The starting design was a minibinder of 63 residues with three helices, and it could not be placed with confidence anywhere on its target, a DUF1579 domain-containing protein from Alphaproteobacteria. Every structure and effect on binding described here came from computation, not experiment.

Target sequence: MKSTITLAATMLALLPTLATNAQDNAPPKTVCQTDPGFRQFDFWLGDWKVTDNATGKYVGNNKITAIEGECVVLEEWTGLEGSTGKSVNYYNPVNGKWRQLWLSAGAYAIDYEGGIKDGKMVLEGTIWYYAAKKEFPFRGTWTPNEDGSVRQYFEQFDPSDNSWKAWADGTYVKS

Starting design: PLYFVRGLLRRLERLSDSGDINDEEARYMRKLERILENSDKFNDDEIAEAAAEAMEALSESKR

A model of the two together, with the target as the first chain:
């Protein structure tokens, strides 16, 4: 009996070690989880059903997640007829801007930057068409609505008449 | 990018109505019409590529 108590006291040194390991696999919070600048695009997080505003037709699903310690907003698009694409979105606290790079296994890429303007995410940059070997100024606007939906409005600059033309206009509703 | 296709198509239709459309532009007008009539049968990449080709044809015109 007394020898067993002594062995139990020896095992006390192991108990604190095992208890402190209960936090293993839990990553520490990052600056991206705590700095409000990194959270400005959180209204876009979720699993979305997307419709085209001109036709009212369903055009795809979009899965938007925060990854890499919440420093990256990842978009995973699945459209009609096997269309897919991804974007990486991030806030740069050094220059105060958001940036998105959109890529698909398809015909074009988009790279643009900006930030919150009047409660909307506004990104402006370039679309590159692979086959045409052309680029144009390109602008995207994400508007969070009070009902939790998001409008995504894209425009392309037309240098022939010096104006912005609508490129896409969609509504995101949670799945 | 169906909005862009609609905008380009309206522009090409106006050129056709005025008699200012060339043969290459007329071919792209017909392609964009087919895409809009069958939009559920084209993916976004195919639609975007067709729109870019039509825009290139329009920008090469001497108007």
């Amino acid at each position: 009996m007394k020898s067993t108590i002594t062995l139990a006291a020896t095992m006390l040194a192991l108990l604190p070690t095992l208890a402190t390991n209960a936090q293993d696999n839990a990553p520490p919070k990052t600056v991206c989880q705590t700095d409000p600048g990194f959270r400005q695009f959180d209204f876009w997080l979720g699993d979305w059903k997307v419709t085209d505003n001109a036709t009212g037709k369903y055009v795809g699903n979009n899965k938007i997640t925060a990854i890499e310690g919440e420093c990256v907003v990842l978009e995973e698009w699945t459209g009609l007829e096997g269309s897919t694409g991804k974007s990486v979105n991030y806030y740069n606290p050094v220059n105060g801007k958001w940036r998105q790079l959109w890529l698909s296994a398809g015909a074009y890429a988009i790279d643009y930057e900006g930030g919150i303007k009047d409660g909307k995410m506004v990104l402006e940059g370039t679309i590159w068409y692979y086959a045409a070997k052309k680029e144009f100024p390109f602008r995207g606007t994400w508007t969070p609505n009070e009902d939790g939906s998001v409008r995504q409005y894209f425009e392309q600059f037309d240098p022939s008449d010096n104006s912005w033309k609508a490129w896409a206009d969609g509504t995101y509703v949670k799945s | 990018p169906l909005y862009f296709v609609r905008g380009l198509l309206r522009r090409l239709e106006r050129l056709s109505d005025s008699g200012d459309i060339n043969d290459e532009e007329a071919r792209y007008m017909r392609k964009l019409e087919r895409i809009l009539e069958n939009s559920d049968k084209f993916n976004d990449d195919e639609i975007a590529e067709a729109a870019a080709e039509a825009m290139e044809a329009l920008s090469e015109s001497k108007r």

Each trial made one or two substitutions in the parent, meaning the best binder design up to that point.

## Trial 1: K41H and A52V

Our model estimated that K41H with A52V greatly boosted binding. The binder now took a definite pose, with V52 in helix 3 resting against target Y129 and H41 in helix 2 just grazing target E81. Valine offers an aromatic ring more nonpolar surface than alanine does, but this trial could not assign credit to either substitution. Both were carried forward.

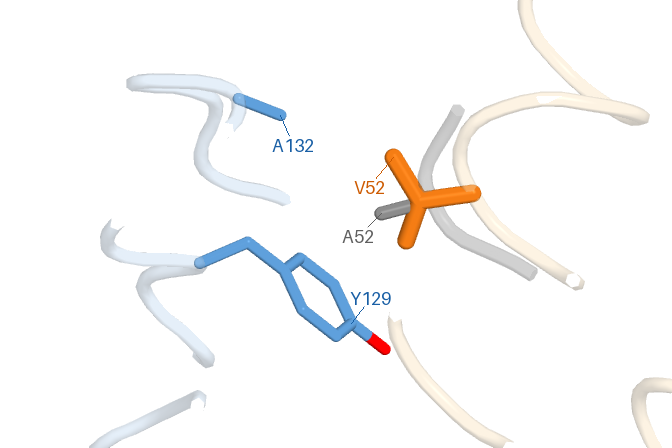
A52V beside target Y129 and A132, with the old side chain in gray, the new one in orange and target residues in blue. Here and below, any dashes link polar atoms that lie close in one sampled model; the discussion ignores those that don't recur across predictions.

## Trial 2: E56L

Introduced into the parent, E56L produced a predicted gain in binding. Both the old and new side chains lay against target K134. Glutamate might seem the natural partner for lysine, but it had formed no salt bridge there, and leucine probably suited the hydrocarbon stem of the lysine better. L56 was kept.

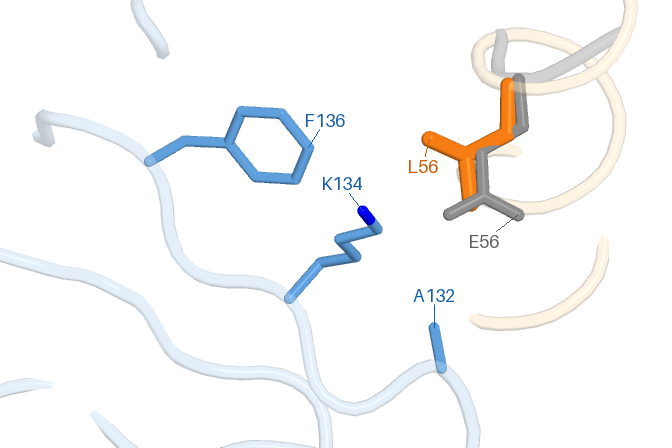
E56L with target A132, K134 and F136.

## Trial 3: F4Y and D45M

Our calculations indicated that F4Y with D45M strongly disfavored complex formation. Y4 gained a hydrogen bond to target Q156, but binder positions 3 and 4 lost their backbone pairing with target W167. M45 spread over target S83, S104, A107 and Y108, giving up the aspartate's hydrogen bond to the A107 backbone. The new contacts apparently could not replace the lost hydrogen bonds, and the parent was retained.

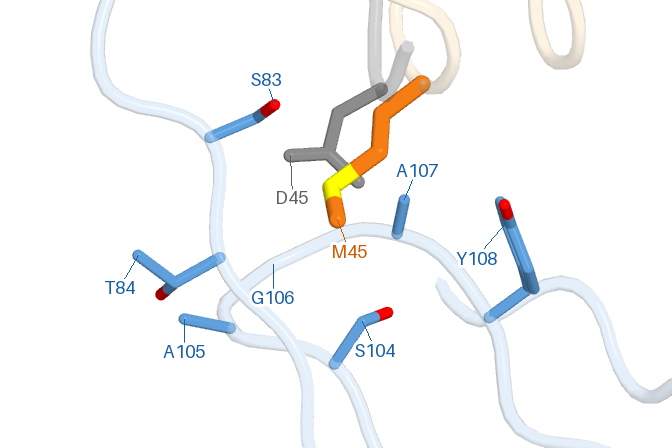
D45M among target residues including S83, S104, A107 and Y108.

## Trial 4: L2Y and D40W

After L2Y and D40W, predicted binding was much reduced. Y2 settled on target T55, leaving the leucine's light contacts with target D52 and W167, while W40 only brushed target E81. Elsewhere, binder R6 lost its salt bridge to target D52, and binder Y3 its backbone bond to W167. Bulk at the margins may have disturbed these better contacts. Neither substitution was kept.

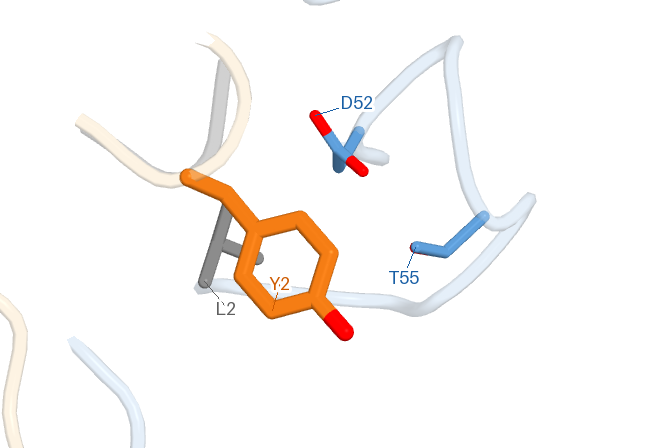
L2Y near target D52 and T55.

## Trial 5: Y3V and F4W

The model estimated that Y3V with F4W left binding about the same. V3 still lay along target A166, W167 and A168 but gave up A54 and D169, while the larger W4 reached target Y129. Backbone pairing with W167 disappeared, as did the salt bridge from binder R6. Gains and losses may have balanced, and the parent stayed.

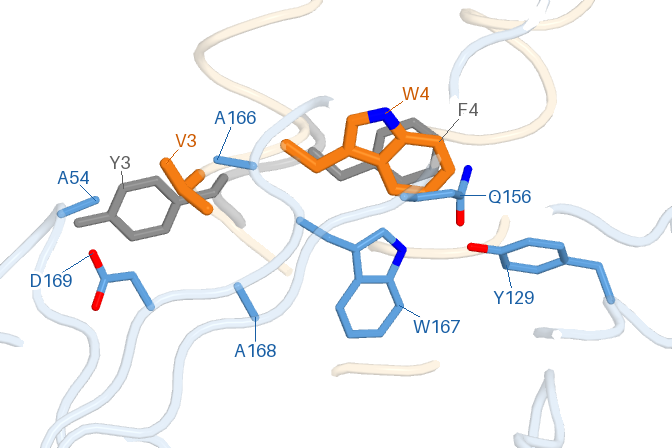
Y3V and F4W with target residues including A54, Y129, Q156 and W167.

## Trial 6: L2Q

Placed in the parent, L2Q produced a large loss in computed binding. Leucine had only skimmed target D52 and W167, and glutamine still skimmed W167, so their own contacts explained little. However, binder Y3 and F4 both lost their backbone bonds to W167, suggesting that leucine helped position the start of helix 1. L2 was retained.

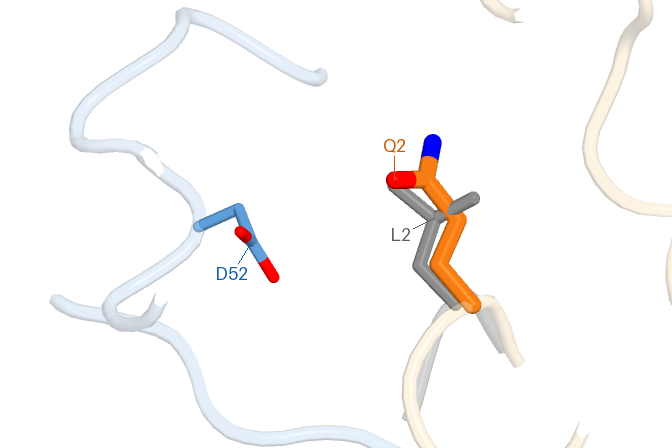
L2Q beside target D52.

## Trial 7: P1Y and F4Y

By our calculations, P1Y with F4Y strongly disfavored association with the target. In the parent, P1 and F4 both leaned on target W167, whereas the variant had no reliable placement. Replacing the rigid proline or adding a hydroxyl to the phenyl ring could have upset that fit, but there were no dependable new contacts to judge by. The pair was dropped.

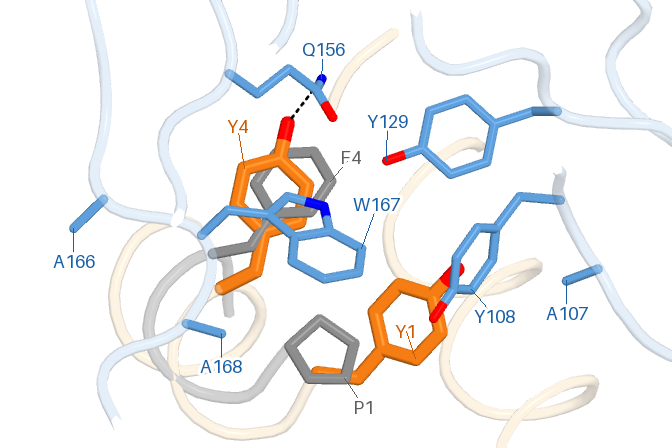
P1Y and F4Y with target residues including Y129, Q156 and W167.

## Trial 8: L2Y and D45S

With L2Y and D45S, binding was predicted to fall sharply. Y2 made only glancing contact with target W167. The short, neutral S45 hydrogen-bonded to the backbone of target G106 but lost the aspartate's hold on A107. A poorer fit to this loop was plausible, although L2Y had also been part of the loss in trial 4. The parent was unchanged.

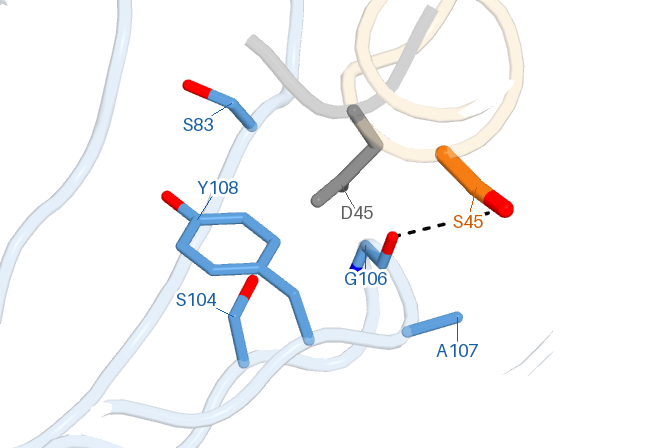
D45S near target S83, S104, G106, A107 and Y108.

## Trial 9: F4S and V52W

Our model estimated that F4S with V52W greatly diminished binding, and it no longer found a trustworthy pose. Serine removed the ring that had rested on target Q156 and W167, while tryptophan added considerable bulk where valine had met target Y129. A cavity, crowding or both might have been responsible. Neither substitution went forward.

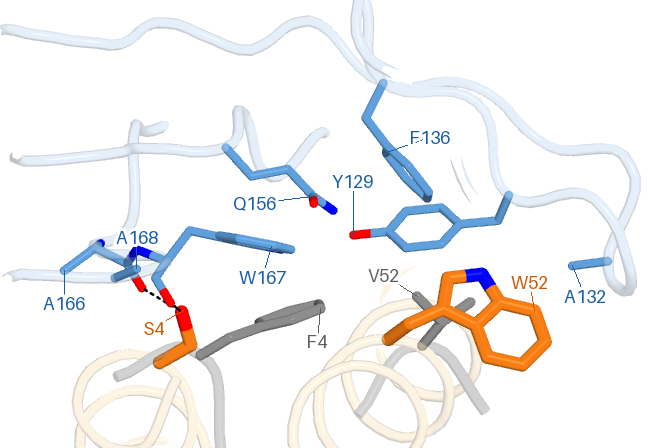
F4S and V52W with target residues including Y129, F136, Q156 and W167.

## Trial 10: M55F

Introduced into the parent, M55F produced a gain in modelled binding. Methionine had touched target F136, and phenylalanine kept that contact while extending to target D158. A broad, rigid ring probably covered this aromatic patch better than a flexible chain, with less freedom to lose on binding. F55 became part of the parent.

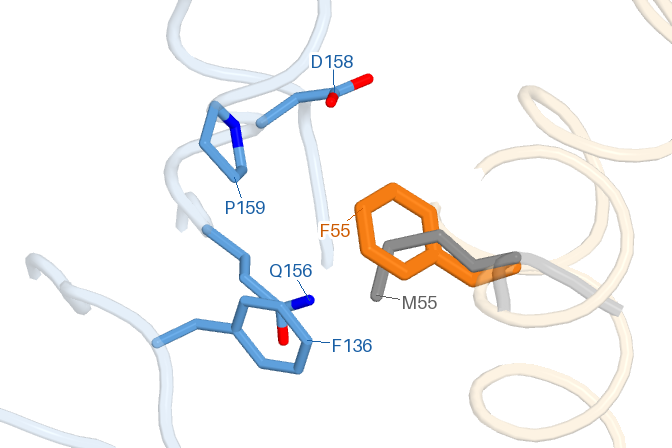
M55F with target F136, Q156, D158 and P159.

## Trial 11: Y3A and S59L

Our calculations indicated that Y3A with S59L favored complex formation. A3 shed the tyrosine's contacts with target A54 and D169, yet stayed against A166, W167 and A168 and kept its backbone bond to W167. S59 had lacked a consistent partner, whereas L59 reached target F136, P159 and S160. Extending the nonpolar face of helix 3 was a plausible source of the gain, though neither substitution was tested alone. Both were kept.

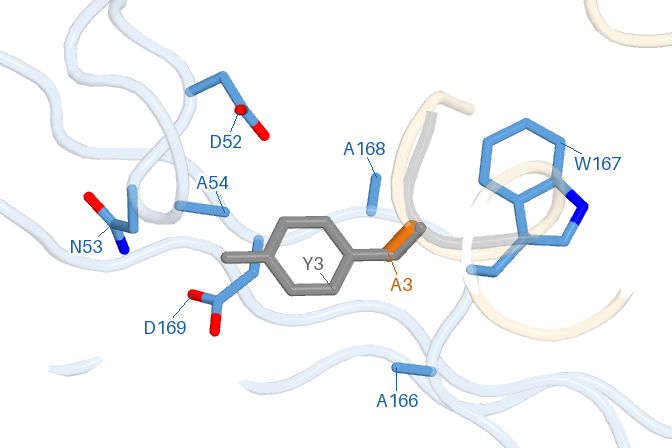
Y3A with target residues including A54, A166, W167, A168 and D169.

## Trial 12: H41K and V52S

Following H41K and V52S, predicted binding was essentially unchanged. The restored K41 grazed target E81 as histidine had, and S52 still met target Y129. Binder E49 left target A107, while binder D45 gained a hydrogen bond to target S104. In this parent, the Y129 contact did not seem to require a hydrophobic side chain. H41 and V52 remained.

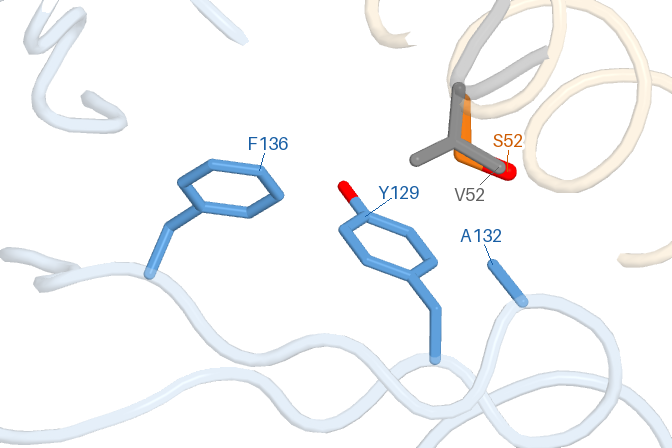
V52S beside target Y129, A132 and F136.

## Trial 13: D45M and E49F

The model estimated that D45M with E49F severely weakened binding, leaving the binder without a well-defined position. Both acidic residues had contacted target A107, and D45 had hydrogen-bonded to its backbone. Nonpolar replacements may have left that backbone without a partner, consistent with trial 3, although position 45 was never changed alone. The pair was discarded.

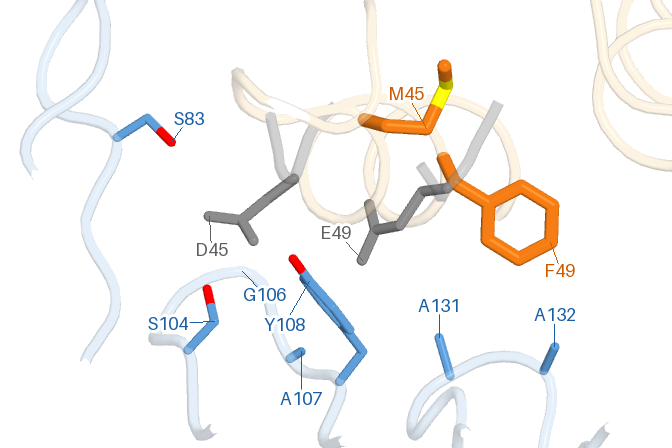
D45M and E49F with target residues including G106, A107 and Y108.

## Trial 14: H41K

Made alone in the parent, H41K produced no net change in predicted binding. Either side chain scarcely reached target E81, and lysine's positive charge yielded no salt bridge. This hinted that A52V had mattered more in trial 1, though the rest of the binder had changed since then. The parent kept H41.

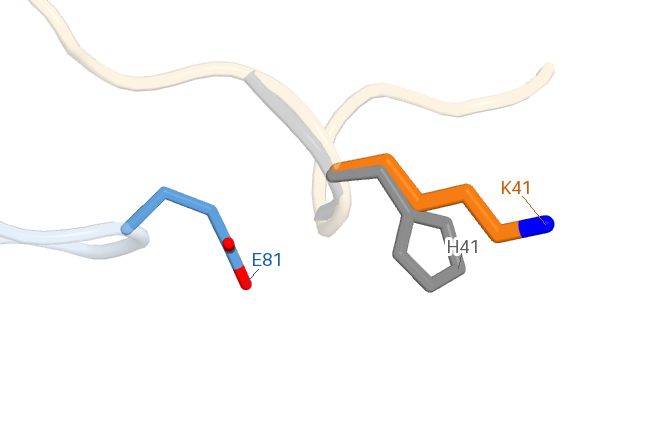
H41K beside target E81.

## Trial 15: R11P and D40L

According to our calculations, R11P with D40L disfavored complex formation. L40 made firmer contact with target L80. P11 removed the arginine's unfavorable proximity to target K165, but also its salt bridge to target D158. Proline lacks the backbone hydrogen needed within a helix, so distortion of helix 1 may have added to the cost. Neither substitution was adopted.

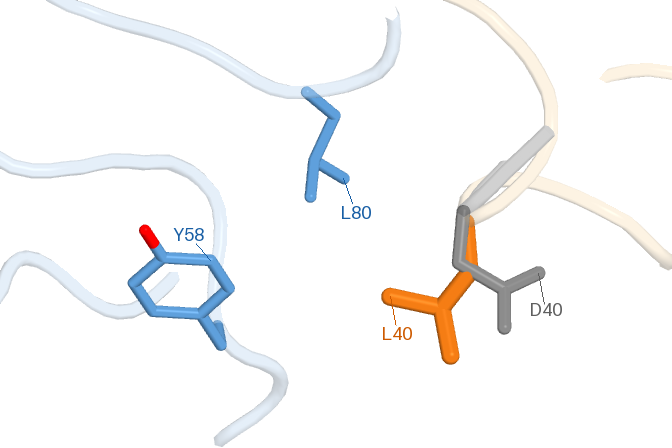
D40L with target Y58 and L80.

## Trial 16: V52N

After V52N, computed binding stayed about level. Asparagine sat against target Y129 as valine had. Elsewhere, binder L56 gained contact with target F136, and binder N43 lost a hydrogen bond to target E81. Together with trial 12, this suggested that position 52 accepted modestly sized side chains, polar or not. V52 stayed.

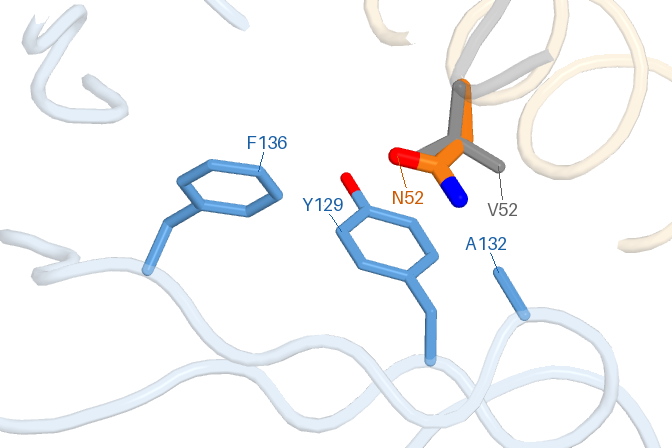
V52N near target Y129, A132 and F136.

## Trial 17: A3I

Our model estimated that A3I diminished binding. Isoleucine reached target A54 and D169 but lost contact with W167 and A168, including the backbone bond to W167. Binder F4 also lost its backbone bond to target A166, and binder R6 its salt bridge to target D52. The larger tyrosine had allowed all these bonds, so branching next to the backbone seemed a likelier cause than size. A3 was retained.

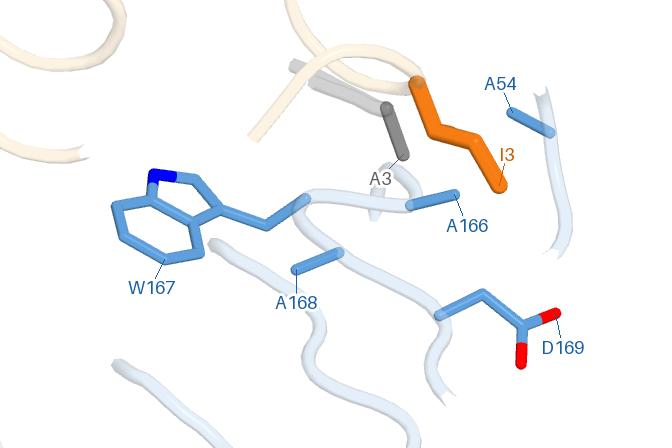
A3I with target A54, A166, W167, A168 and D169.

## Trial 18: A3V and F55H

Introduced together, A3V and F55H produced a predicted loss in binding. Valine kept the alanine's packing partners, but the backbone bonds and salt bridge lost with isoleucine were lost again. H55 stayed on target F136 and hydrogen-bonded to target D158, though with a smaller, more polar ring. Either substitution could have contributed, and valine at position 3 had been tolerated alongside F4W in trial 5. The parent stood.

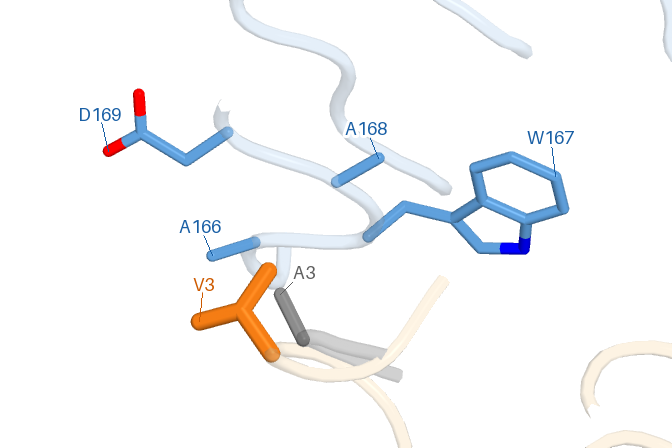
A3V beside target A166, W167, A168 and D169.

## The resulting design

The best design overall was the one made in trial 11. It carried Y3A, K41H, A52V, M55F, E56L and S59L, had a confidently modelled interface, and was predicted to bind far better than the start.

Final design: PLAFVRGLLRRLERLSDSGDINDEEARYMRKLERILENSDHFNDDEIAEAAVEAFLALLESKR

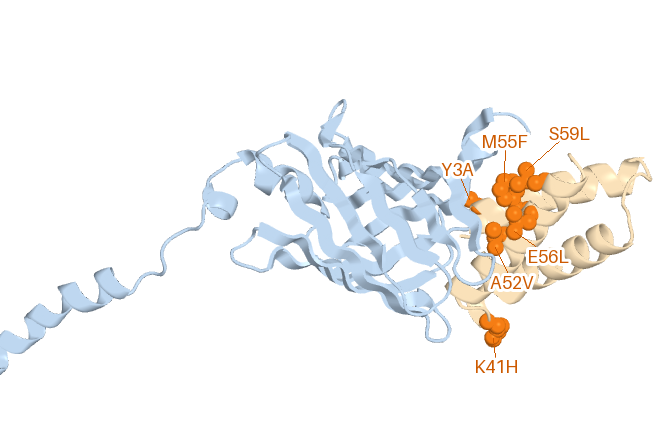
The whole final complex, with the target in pale blue, the binder in pale orange and the side chains that differ from the start as orange spheres.

The predictions favored a binder whose first helix began close against the target strand carrying A166 and W167, with backbone hydrogen bonds from binder positions 3 and 4. Alanine sufficed at position 3, and no variant replacing P1 or F4 improved on its parent. L2 mattered more than its light contacts implied. Binder R6 and R11 supplied positive partners for target D52 and D158.

Along helix 3, the predictions favored a polar beginning and a nonpolar continuation. Binder N43, just before the helix, hydrogen-bonded to target E81, binder D44 to target W77 and S83, and binder D45 to the backbone of target A107. Farther on, binder F55, L56 and L59 covered the target surface around K134, F136 and P159, with the gains from F55 and L56 each shown in isolation. Position 52 accepted valine, serine or asparagine against target Y129, and position 41 took histidine or lysine equally well.

The calculations argued most directly against glutamine at position 2 and isoleucine at position 3. With less certainty, because the substitutions came in pairs, they also argued against replacing D45, putting tyrosine at position 2, tyrosine or serine at position 4, or proline within helix 1. Overall, they favored adding nonpolar contact around target F136 while preserving the hydrogen bonds to the target's backbone.